Client: An arginine sits on a loop beside the hydrophobic helices of this site on a DNAase from Vibrio. What does a nanobody need here?

The target: MIQVVTHDEGIKEQLREAFRACPDDFEVMEQAIEDGFVSIYLIHGDDYRLAVAGEVVGNDYFVWAVEGKGAVNASRELAAYVKSSGLDAITTKTYFPLVARLLKRLGNVSTTVQGDHQLLRWEV

The starting nanobody: QLQLVESGGGLVQAGGSMRLSCAASGSVDNDISGWHRQAPGKQRELVAAIFESITDYDDSVKGRFTISRDNTKNTVYLQMNSLKVEDTAVYYCARTELSTGDFQYWGQGTQVTVSS

Predicted complex (target, then binder):
């Protein structure tokens, strides 16, 4: 199940933990929420509960941050939702090569090095 | 405070097998678990990592080592097969979160010695 929770301040504050390596980006995300570009979704099922902040960029769904548990199963539900919405891919960035290698195992994921980070693109 | 305790190390002949265990004092959601090793005079290196059902291995151990986890016991395992003398090291379990790739919680280490 996917719920819109964009105005839940508790869930938004939980997402701050996703920005430990880049804390200034949390404030950028907050402004993007206020400007109406970023929404927060709660994706939950029997064995997973994941908060996702993201936005549509071009034909892709860009994920700013995730927090919770069961991220592999939750991300598959998100991928199905993104596909049913007519979008092409889920994208995100990471500064950590280990995270990039692990996320590439999810499926058809490509990476592009962009300075000090990698952009990951998962075709849905 | 999350505490990690390794067990299962010791002496083994080349070609043998050994299983390391890493018990955690609590549950950490969406964590990445890893095994590192440090041979004498070498830098510590990541050997294997697991996030939920997804695994990643250093090329030097791929096909010989298997990382796994048992969430009901809060335990991560490293099955080491076809051991080589160059696998001799102190093995550390460690954990980090998906949002950061810098391991924050470390065990004390367990010695693995592979004799020829």
């Amino acid at each position: 199940m996917i719920q819109v929770v964009t105005h839940d301040e508790g869930i938004k504050e939980q997402l701050r933990e996703a920005f430990r390596a880049c804390p200034d980006d949390f404030e950028v995300m907050e402004q993007a929420i206020e400007d109406g570009f970023v929404s927060i979704y709660l994706i939950h099922g029997d064995d997973y509960r994941l908060a996702v902040a993201g936005e549509v960029v071009g034909n892709d769904y860009f994920v700013w941050a995730v927090e919770g548990k069961g991220a592999v199963n939750a991300s598959r539900e998100l991928a199905a939702y993104v596909k049913s919405s007519g979008l092409d891919a889920i994208t995100t960035k990471t500064y950590f090569p280990l995270v990039a290698r692990l996320l590439k195992r999810l499926g058809n994921v490509s990476t592009t090095v962009q300075g000090d980070h990698q952009l990951l693109r998962w075709e849905v | 405070q999350l505490q990690l305790v390794e067990s299962g190390g010791g002496l083994v002949q080349a070609g043998g097998s050994m299983r390391l265990s890493c018990a955690a004092s609590g549950s950490v959601d969406n964590d990445i678990s890893g095994w590192h090793r440090q041979a004498p005079g070498k830098q510590r290196e990541l050997v294997a990592a697991i996030f939920e059902s997804i695994t990643d291995y250093d090329d030097s151990v791929k096909g010989r080592f298997t990382i796994s986890r048992d969430n009901t016991k809060n335990t991560v395992y490293l099955q080491m097969n076809s051991l080589k003398v160059e696998d001799t090291a102190v093995y550390y379990c460690a954990r980090t979160e998906l949002s950061t790739g810098d391991f924050q919680y470390w065990g004390q280490g367990t010695q693995v010695t592979v004799s020829s």

Consultant: Every structure and outcome here is a computer prediction, with no experiment behind it. Numbering runs sequentially along each chain, without an antibody scheme. That arginine is the target's Arg20, which faces the binder's CDR3, while CDR2 meets the helices carrying target Val72 and Leu102. Each mutant is compared with the reference, the best design so far.

Client: What does E52L do?

Consultant: It ranks far lower. In CDR2, Glu52 hydrogen-bonds to the backbone of target Gly70, Ala71 and Val72, where a helix begins. Leucine's side chain cannot accept hydrogen bonds, which may be why the mutant has no reliable placement.

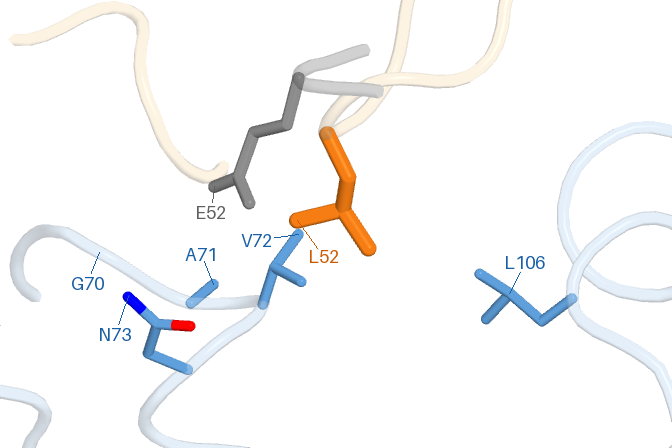
E52L beside Gly70, Ala71 and Val72, with the old side chain gray, the new one orange and target residues blue. Throughout, dashed lines are the polar contacts of just the one model drawn; the text goes by what most predictions agree on, which may be fewer bonds.

Client: And I54F+S99A?

Consultant: Computed binding drops sharply. Binder Ile54 nestles among target Val72, Leu102, Arg105 and Leu106, while Ser99 in CDR3 touches target Ala18. The mutant's position is uncertain. Phenylalanine may be too bulky, but either replacement could be responsible.

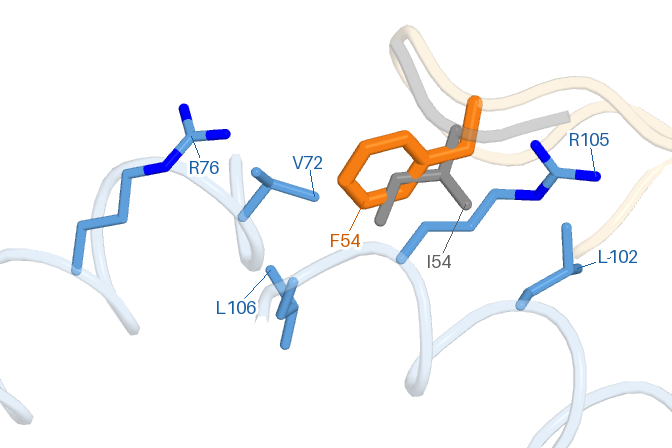
I54F among target Val72, Leu102, Arg105 and Leu106.

Client: What about N30G, in CDR1?

Consultant: The ranking is about the same, so the reference stays. Binder Asn30 only grazes target Leu50, Glu67, Gly68 and Ala71, and glycine still brushes Gly68. There seems little to lose.

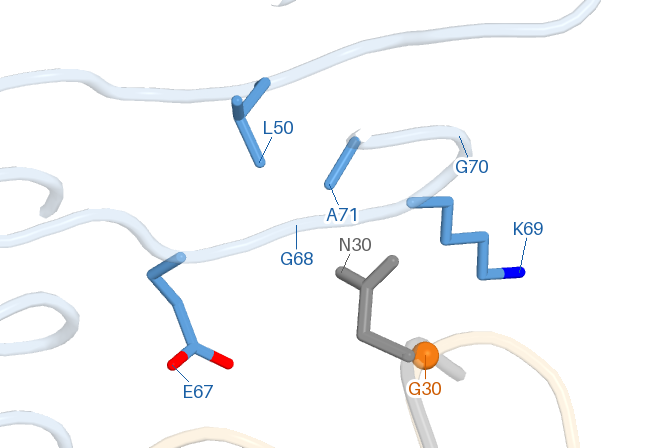
N30G near target Leu50, Glu67, Gly68 and Ala71.

Client: How does I32F+E52S fare?

Consultant: It is expected to hurt badly. Ile32 in CDR1 rests on target Leu102 in the reference, but the mutant finds no convincing fit. Serine is probably too short to replace the binder's Glu52, though the larger phenylalanine may contribute.

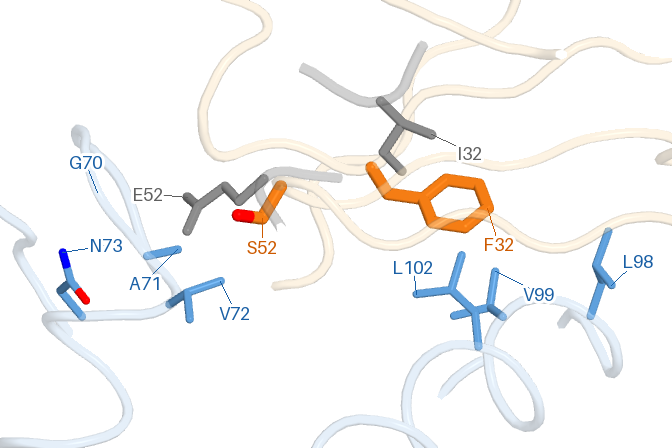
I32F+E52S with target Gly70, Ala71, Val72 and Leu102.

Client: And N30M+A49G?

Consultant: Computed binding is essentially level, and neither replacement is kept. Binder Met30 lies against target Leu50, Val66, Gly68 and Ala71, while Gly49, like the alanine before it, only skims the target. Other contacts come and go, with binder Phe103 leaving target Leu98, so gains and losses may cancel.

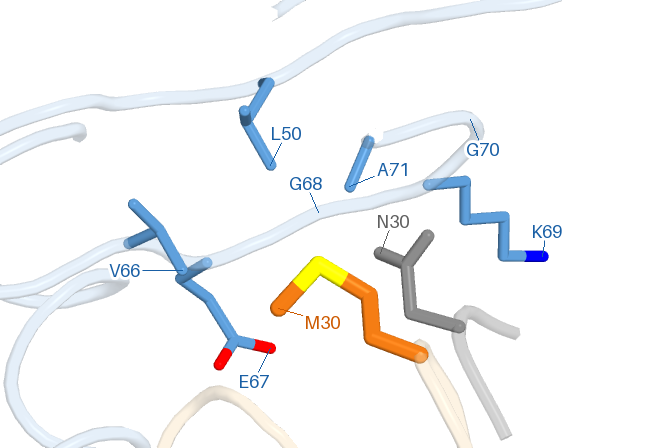
N30M beside target Leu50, Val66, Gly68 and Ala71.

Client: What happens with T100D+D102E, in CDR3?

Consultant: This ranks higher and becomes the reference. Binder Thr100 touches target Phe96, whereas Asp100 forms a salt bridge with target Arg20. Binder Glu102 just reaches Phe96, where aspartate has no steady contact, and binder Phe103 gains that ring too. The charge pair is a plausible cause, though the replacements aren't separated.

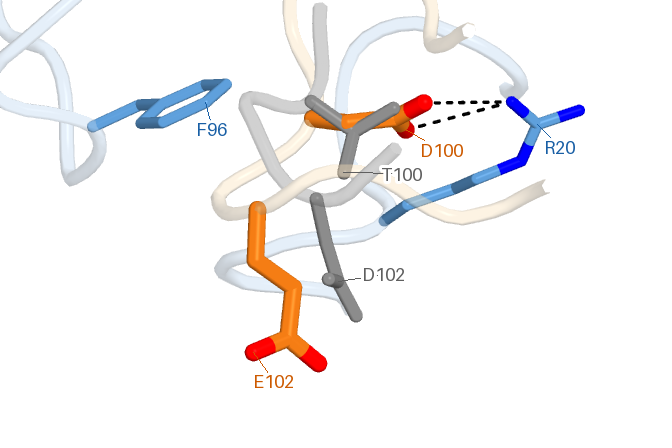
T100D+D102E with target Arg20 and Phe96.

Client: What of E52M+D56S?

Consultant: It is expected to be a much weaker binder. Methionine gives up the carboxylate of binder Glu52, and serine removes the charge that pairs binder Asp56 with target Arg101 and Arg105. No dependable arrangement emerges, and both losses could matter.

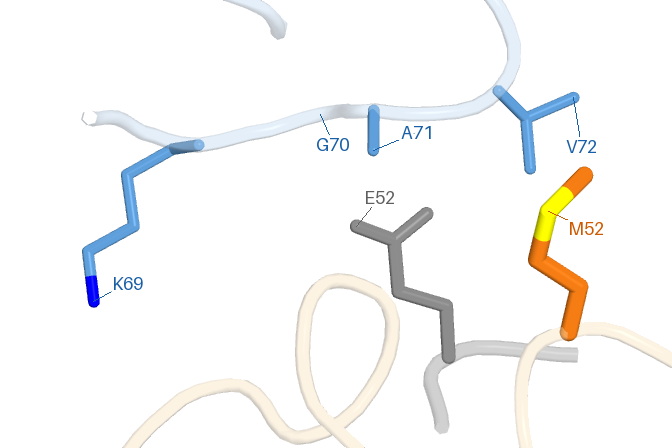
E52M near target Gly70, Ala71 and Val72.

Client: And E52I alone?

Consultant: That ranks far below the reference. Like leucine, isoleucine offers only hydrocarbon to the target backbone around Ala71, and again the binder cannot be placed with confidence.

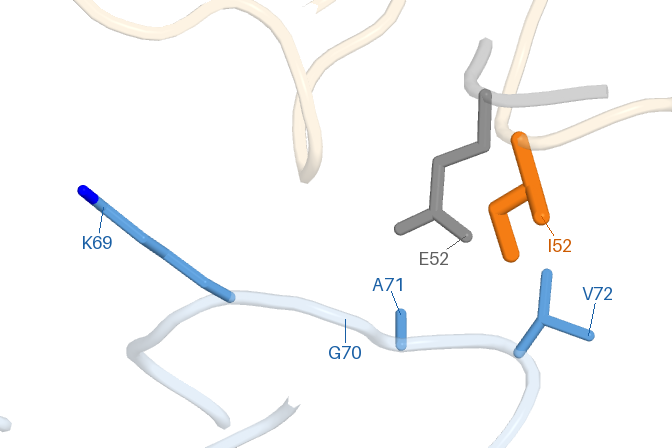
E52I beside target Lys69, Gly70, Ala71 and Val72.

Client: How about S99V+D100W?

Consultant: Computed binding falls steeply. The binder docks differently: its Val99 loses serine's contact with target Ala18, and its Trp100 lies on target Val63 and Val66. Trading the bridge to target Arg20 for a large ring may drive the move.

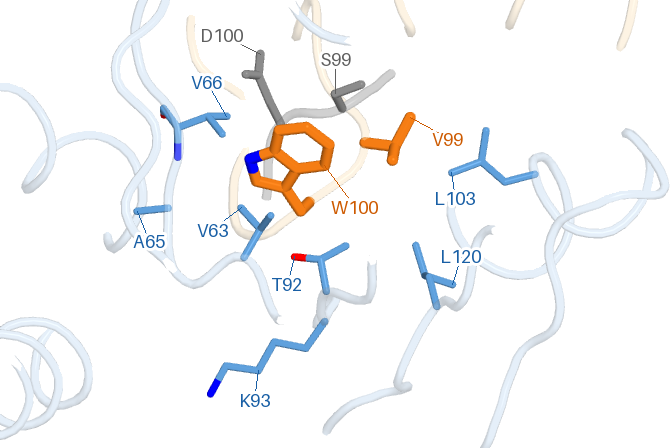
S99V+D100W near target Val63 and Val66, with the old binder laid onto the new pose.

Client: What does I54L do?

Consultant: It is expected to help, and is carried forward. Binder Leu54 keeps isoleucine's partners and adds target Leu103, while binder Asp56 settles against target Arg101 and Leu102. Branching farther from the backbone apparently suits this hydrophobic patch without adding volume.

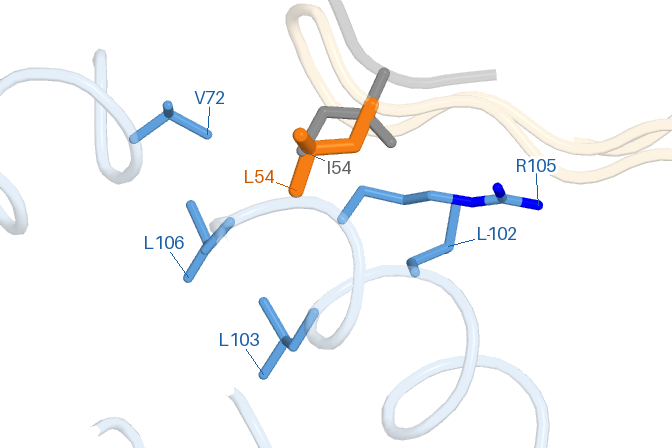
I54L among target Val72, Leu102, Leu103, Arg105 and Leu106.

Client: And D56E+E102Y?

Consultant: This mutant ranks much lower. Binder Glu56 keeps the salt bridge to target Arg101 but loses Arg105, Leu98 and Leu102. Although binder Tyr102 leans on target Phe96, the nanobody shifts and CDR1 loses contacts with target Gly68. Glutamate may be too long here, but tyrosine could share the blame.

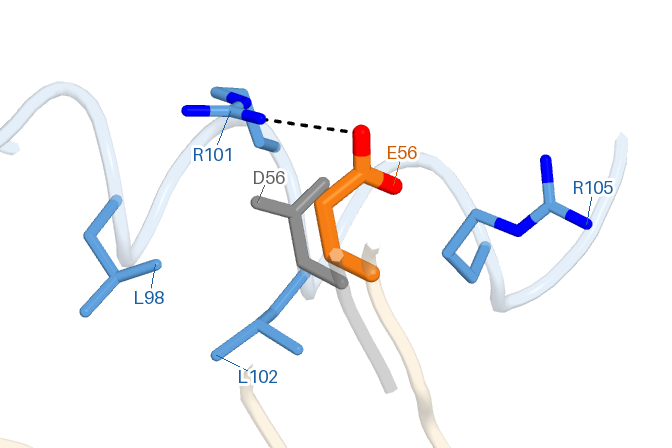
D56E with target Leu98, Arg101, Leu102 and Arg105.

Client: What about E52Y+E102K?

Consultant: The pair is expected to hurt greatly. Binder Tyr52 hydrogen-bonds to target Gly70 but no longer to Ala71 or Val72, and binder Lys102 loses a faint touch on target Phe96. The reduced backbone bonding is the likelier cause, given the other replacements of Glu52.

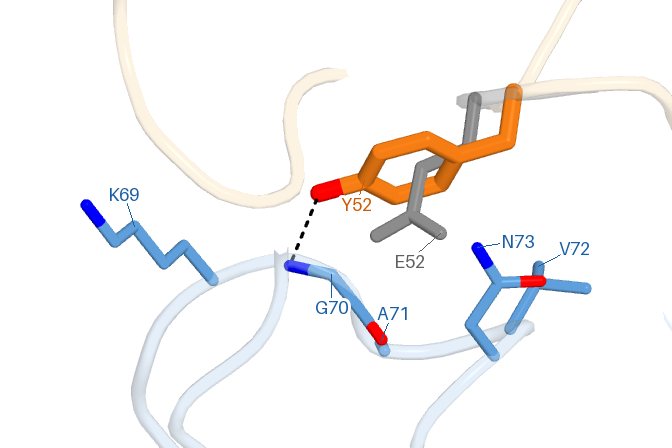
E52Y beside target Gly70, Ala71 and Val72.

Client: And E52R?

Consultant: Computed binding goes far down, with no trustworthy docking. The start of a helix exposes backbone NH groups and carries partial positive charge, so it probably welcomes glutamate and disfavors arginine.

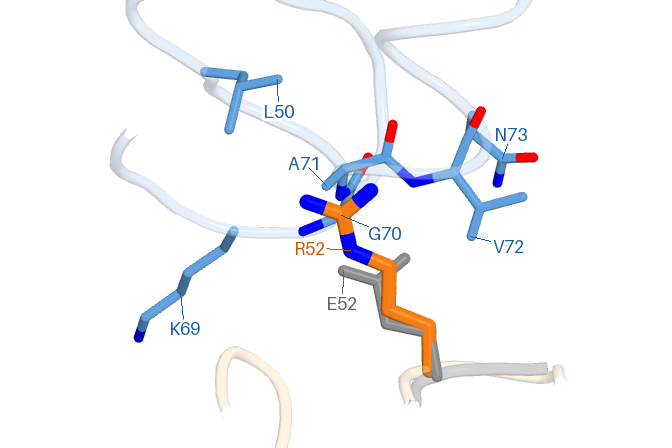
E52R near target Gly70, Ala71 and Val72, with the mutant laid onto the earlier design's pose.

Client: How does D100Q+F103I compare?

Consultant: It is expected to bind far more weakly. Binder Gln100 trades the salt bridge with target Arg20 for contacts with Ala18, Phe19 and Cys22. Binder Phe103 covers target Phe96 and Leu98, whereas isoleucine meets Arg20 and Ala21. These new contacts apparently cannot replace the charge pair and aromatic packing.

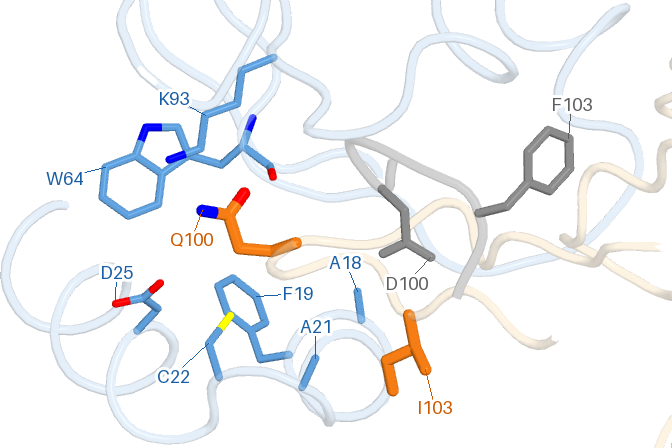
D100Q+F103I near target Ala18, Phe19, Ala21 and Cys22, with the old binder laid onto the new pose.

Client: What about E97R+G101K?

Consultant: Computed binding goes up, making this the reference. Binder Glu97 pairs with target Arg20 but sits near the like-charged Glu67. Arg97 instead bridges to target Glu17 and Glu67, despite its own closeness to Arg20. Binder Lys101 rests on target Ala21 and Tyr95, which glycine hardly reaches. Better charge matching, added packing or both could explain it.

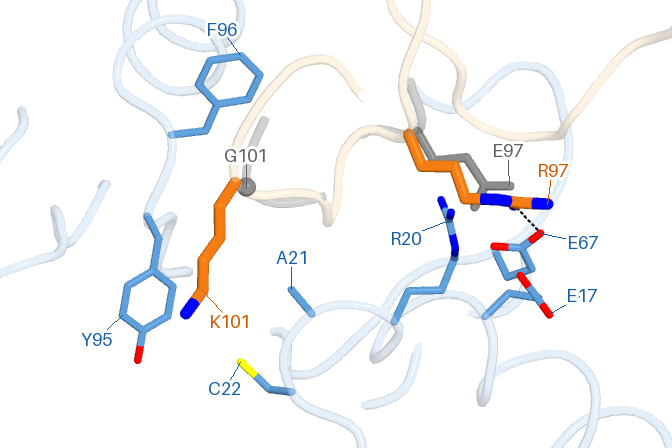
E97R+G101K with target Glu17, Arg20, Ala21, Glu67 and Tyr95.

Client: And D100G?

Consultant: It ranks lower. Binder Gly100 loses the salt bridge to target Arg20 and only brushes Ala21 and Phe96, while binder Lys101 slips off Ala21. This single replacement supports a role for aspartate, although glycine's flexibility may also cost something.

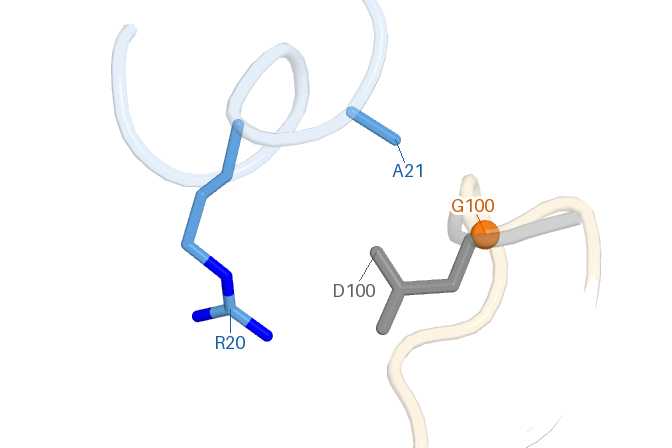
D100G beside target Arg20 and Ala21.

Client: What does I32V+F103Y do?

Consultant: It is expected to hurt considerably. Binder Val32 keeps target Leu102 and adds Leu98, but binder Tyr103 leaves that Leu98 and scarcely meets target Phe96. The added hydroxyl may suit this nonpolar surface poorly, though valine's part is unresolved.

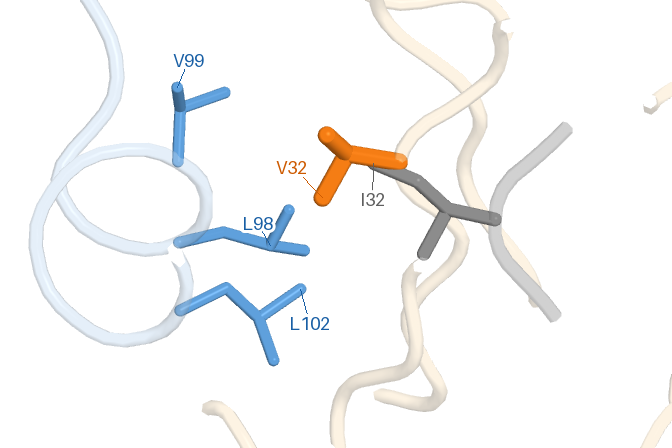
I32V near target Leu98, Val99 and Leu102.

Client: And R97W+D100Y?

Consultant: That ranks far lower. Binder Trp97 still touches target Arg20, and binder Tyr100 meets target Lys93, but the salt bridges to target Glu17, Glu67 and Arg20 disappear. Neutral rings seem poor substitutes in this charged region.

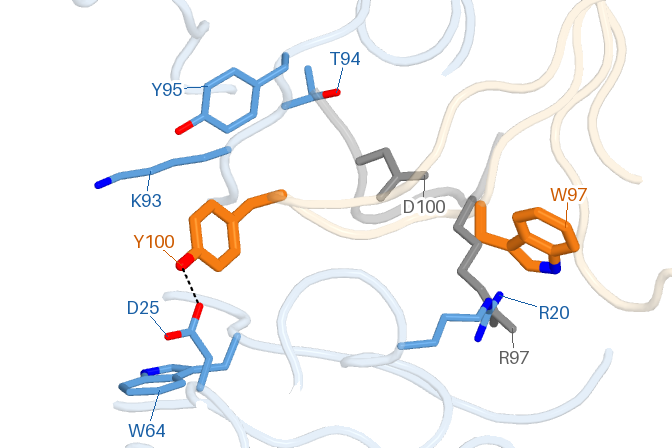
R97W+D100Y near target Arg20 and Lys93, with the old binder laid onto the new pose.

Client: Which design comes out best overall?

Consultant: The one carrying I54L+E97R+T100D+G101K+D102E. It ranks far above the start, and its interface is predicted with confidence.

Its sequence: QLQLVESGGGLVQAGGSMRLSCAASGSVDNDISGWHRQAPGKQRELVAAIFESLTDYDDSVKGRFTISRDNTKNTVYLQMNSLKVEDTAVYYCARTRLSDKEFQYWGQGTQVTVSS

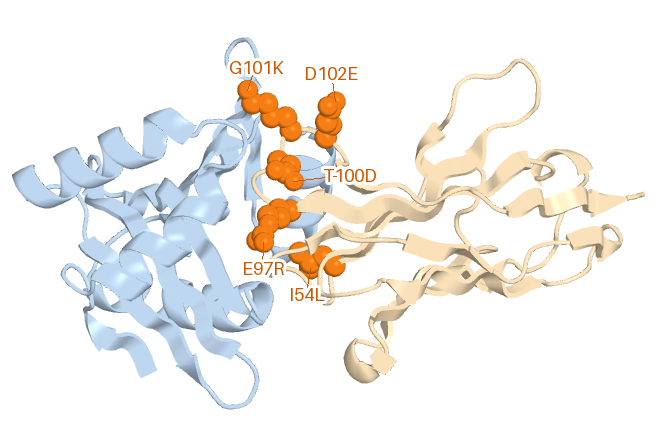
The whole final complex, with the target pale blue, the binder pale orange and side chains that differ from the start as orange spheres.

Client: So what does this target want from a binder?

Consultant: In CDR2, the predictions favor glutamate at 52 for the target backbone from Gly70 to Val72, leucine at 54 for the hydrophobic patch around target Leu103, and probably a short acid at 56 between target Arg101 and Arg105.

In CDR3, they favor aspartate at 100 facing target Arg20. Paired replacements also point to arginine at 97 for target Glu17 and Glu67, lysine at 101 against target Ala21 and Tyr95, and phenylalanine at 103 over target Phe96 and Leu98.

Binder position 30 appears tolerant. The predictions argue against replacing Glu52, exchanging the charges at 97 and 100 for aromatic rings, or assuming that extra contacts alone make a better design.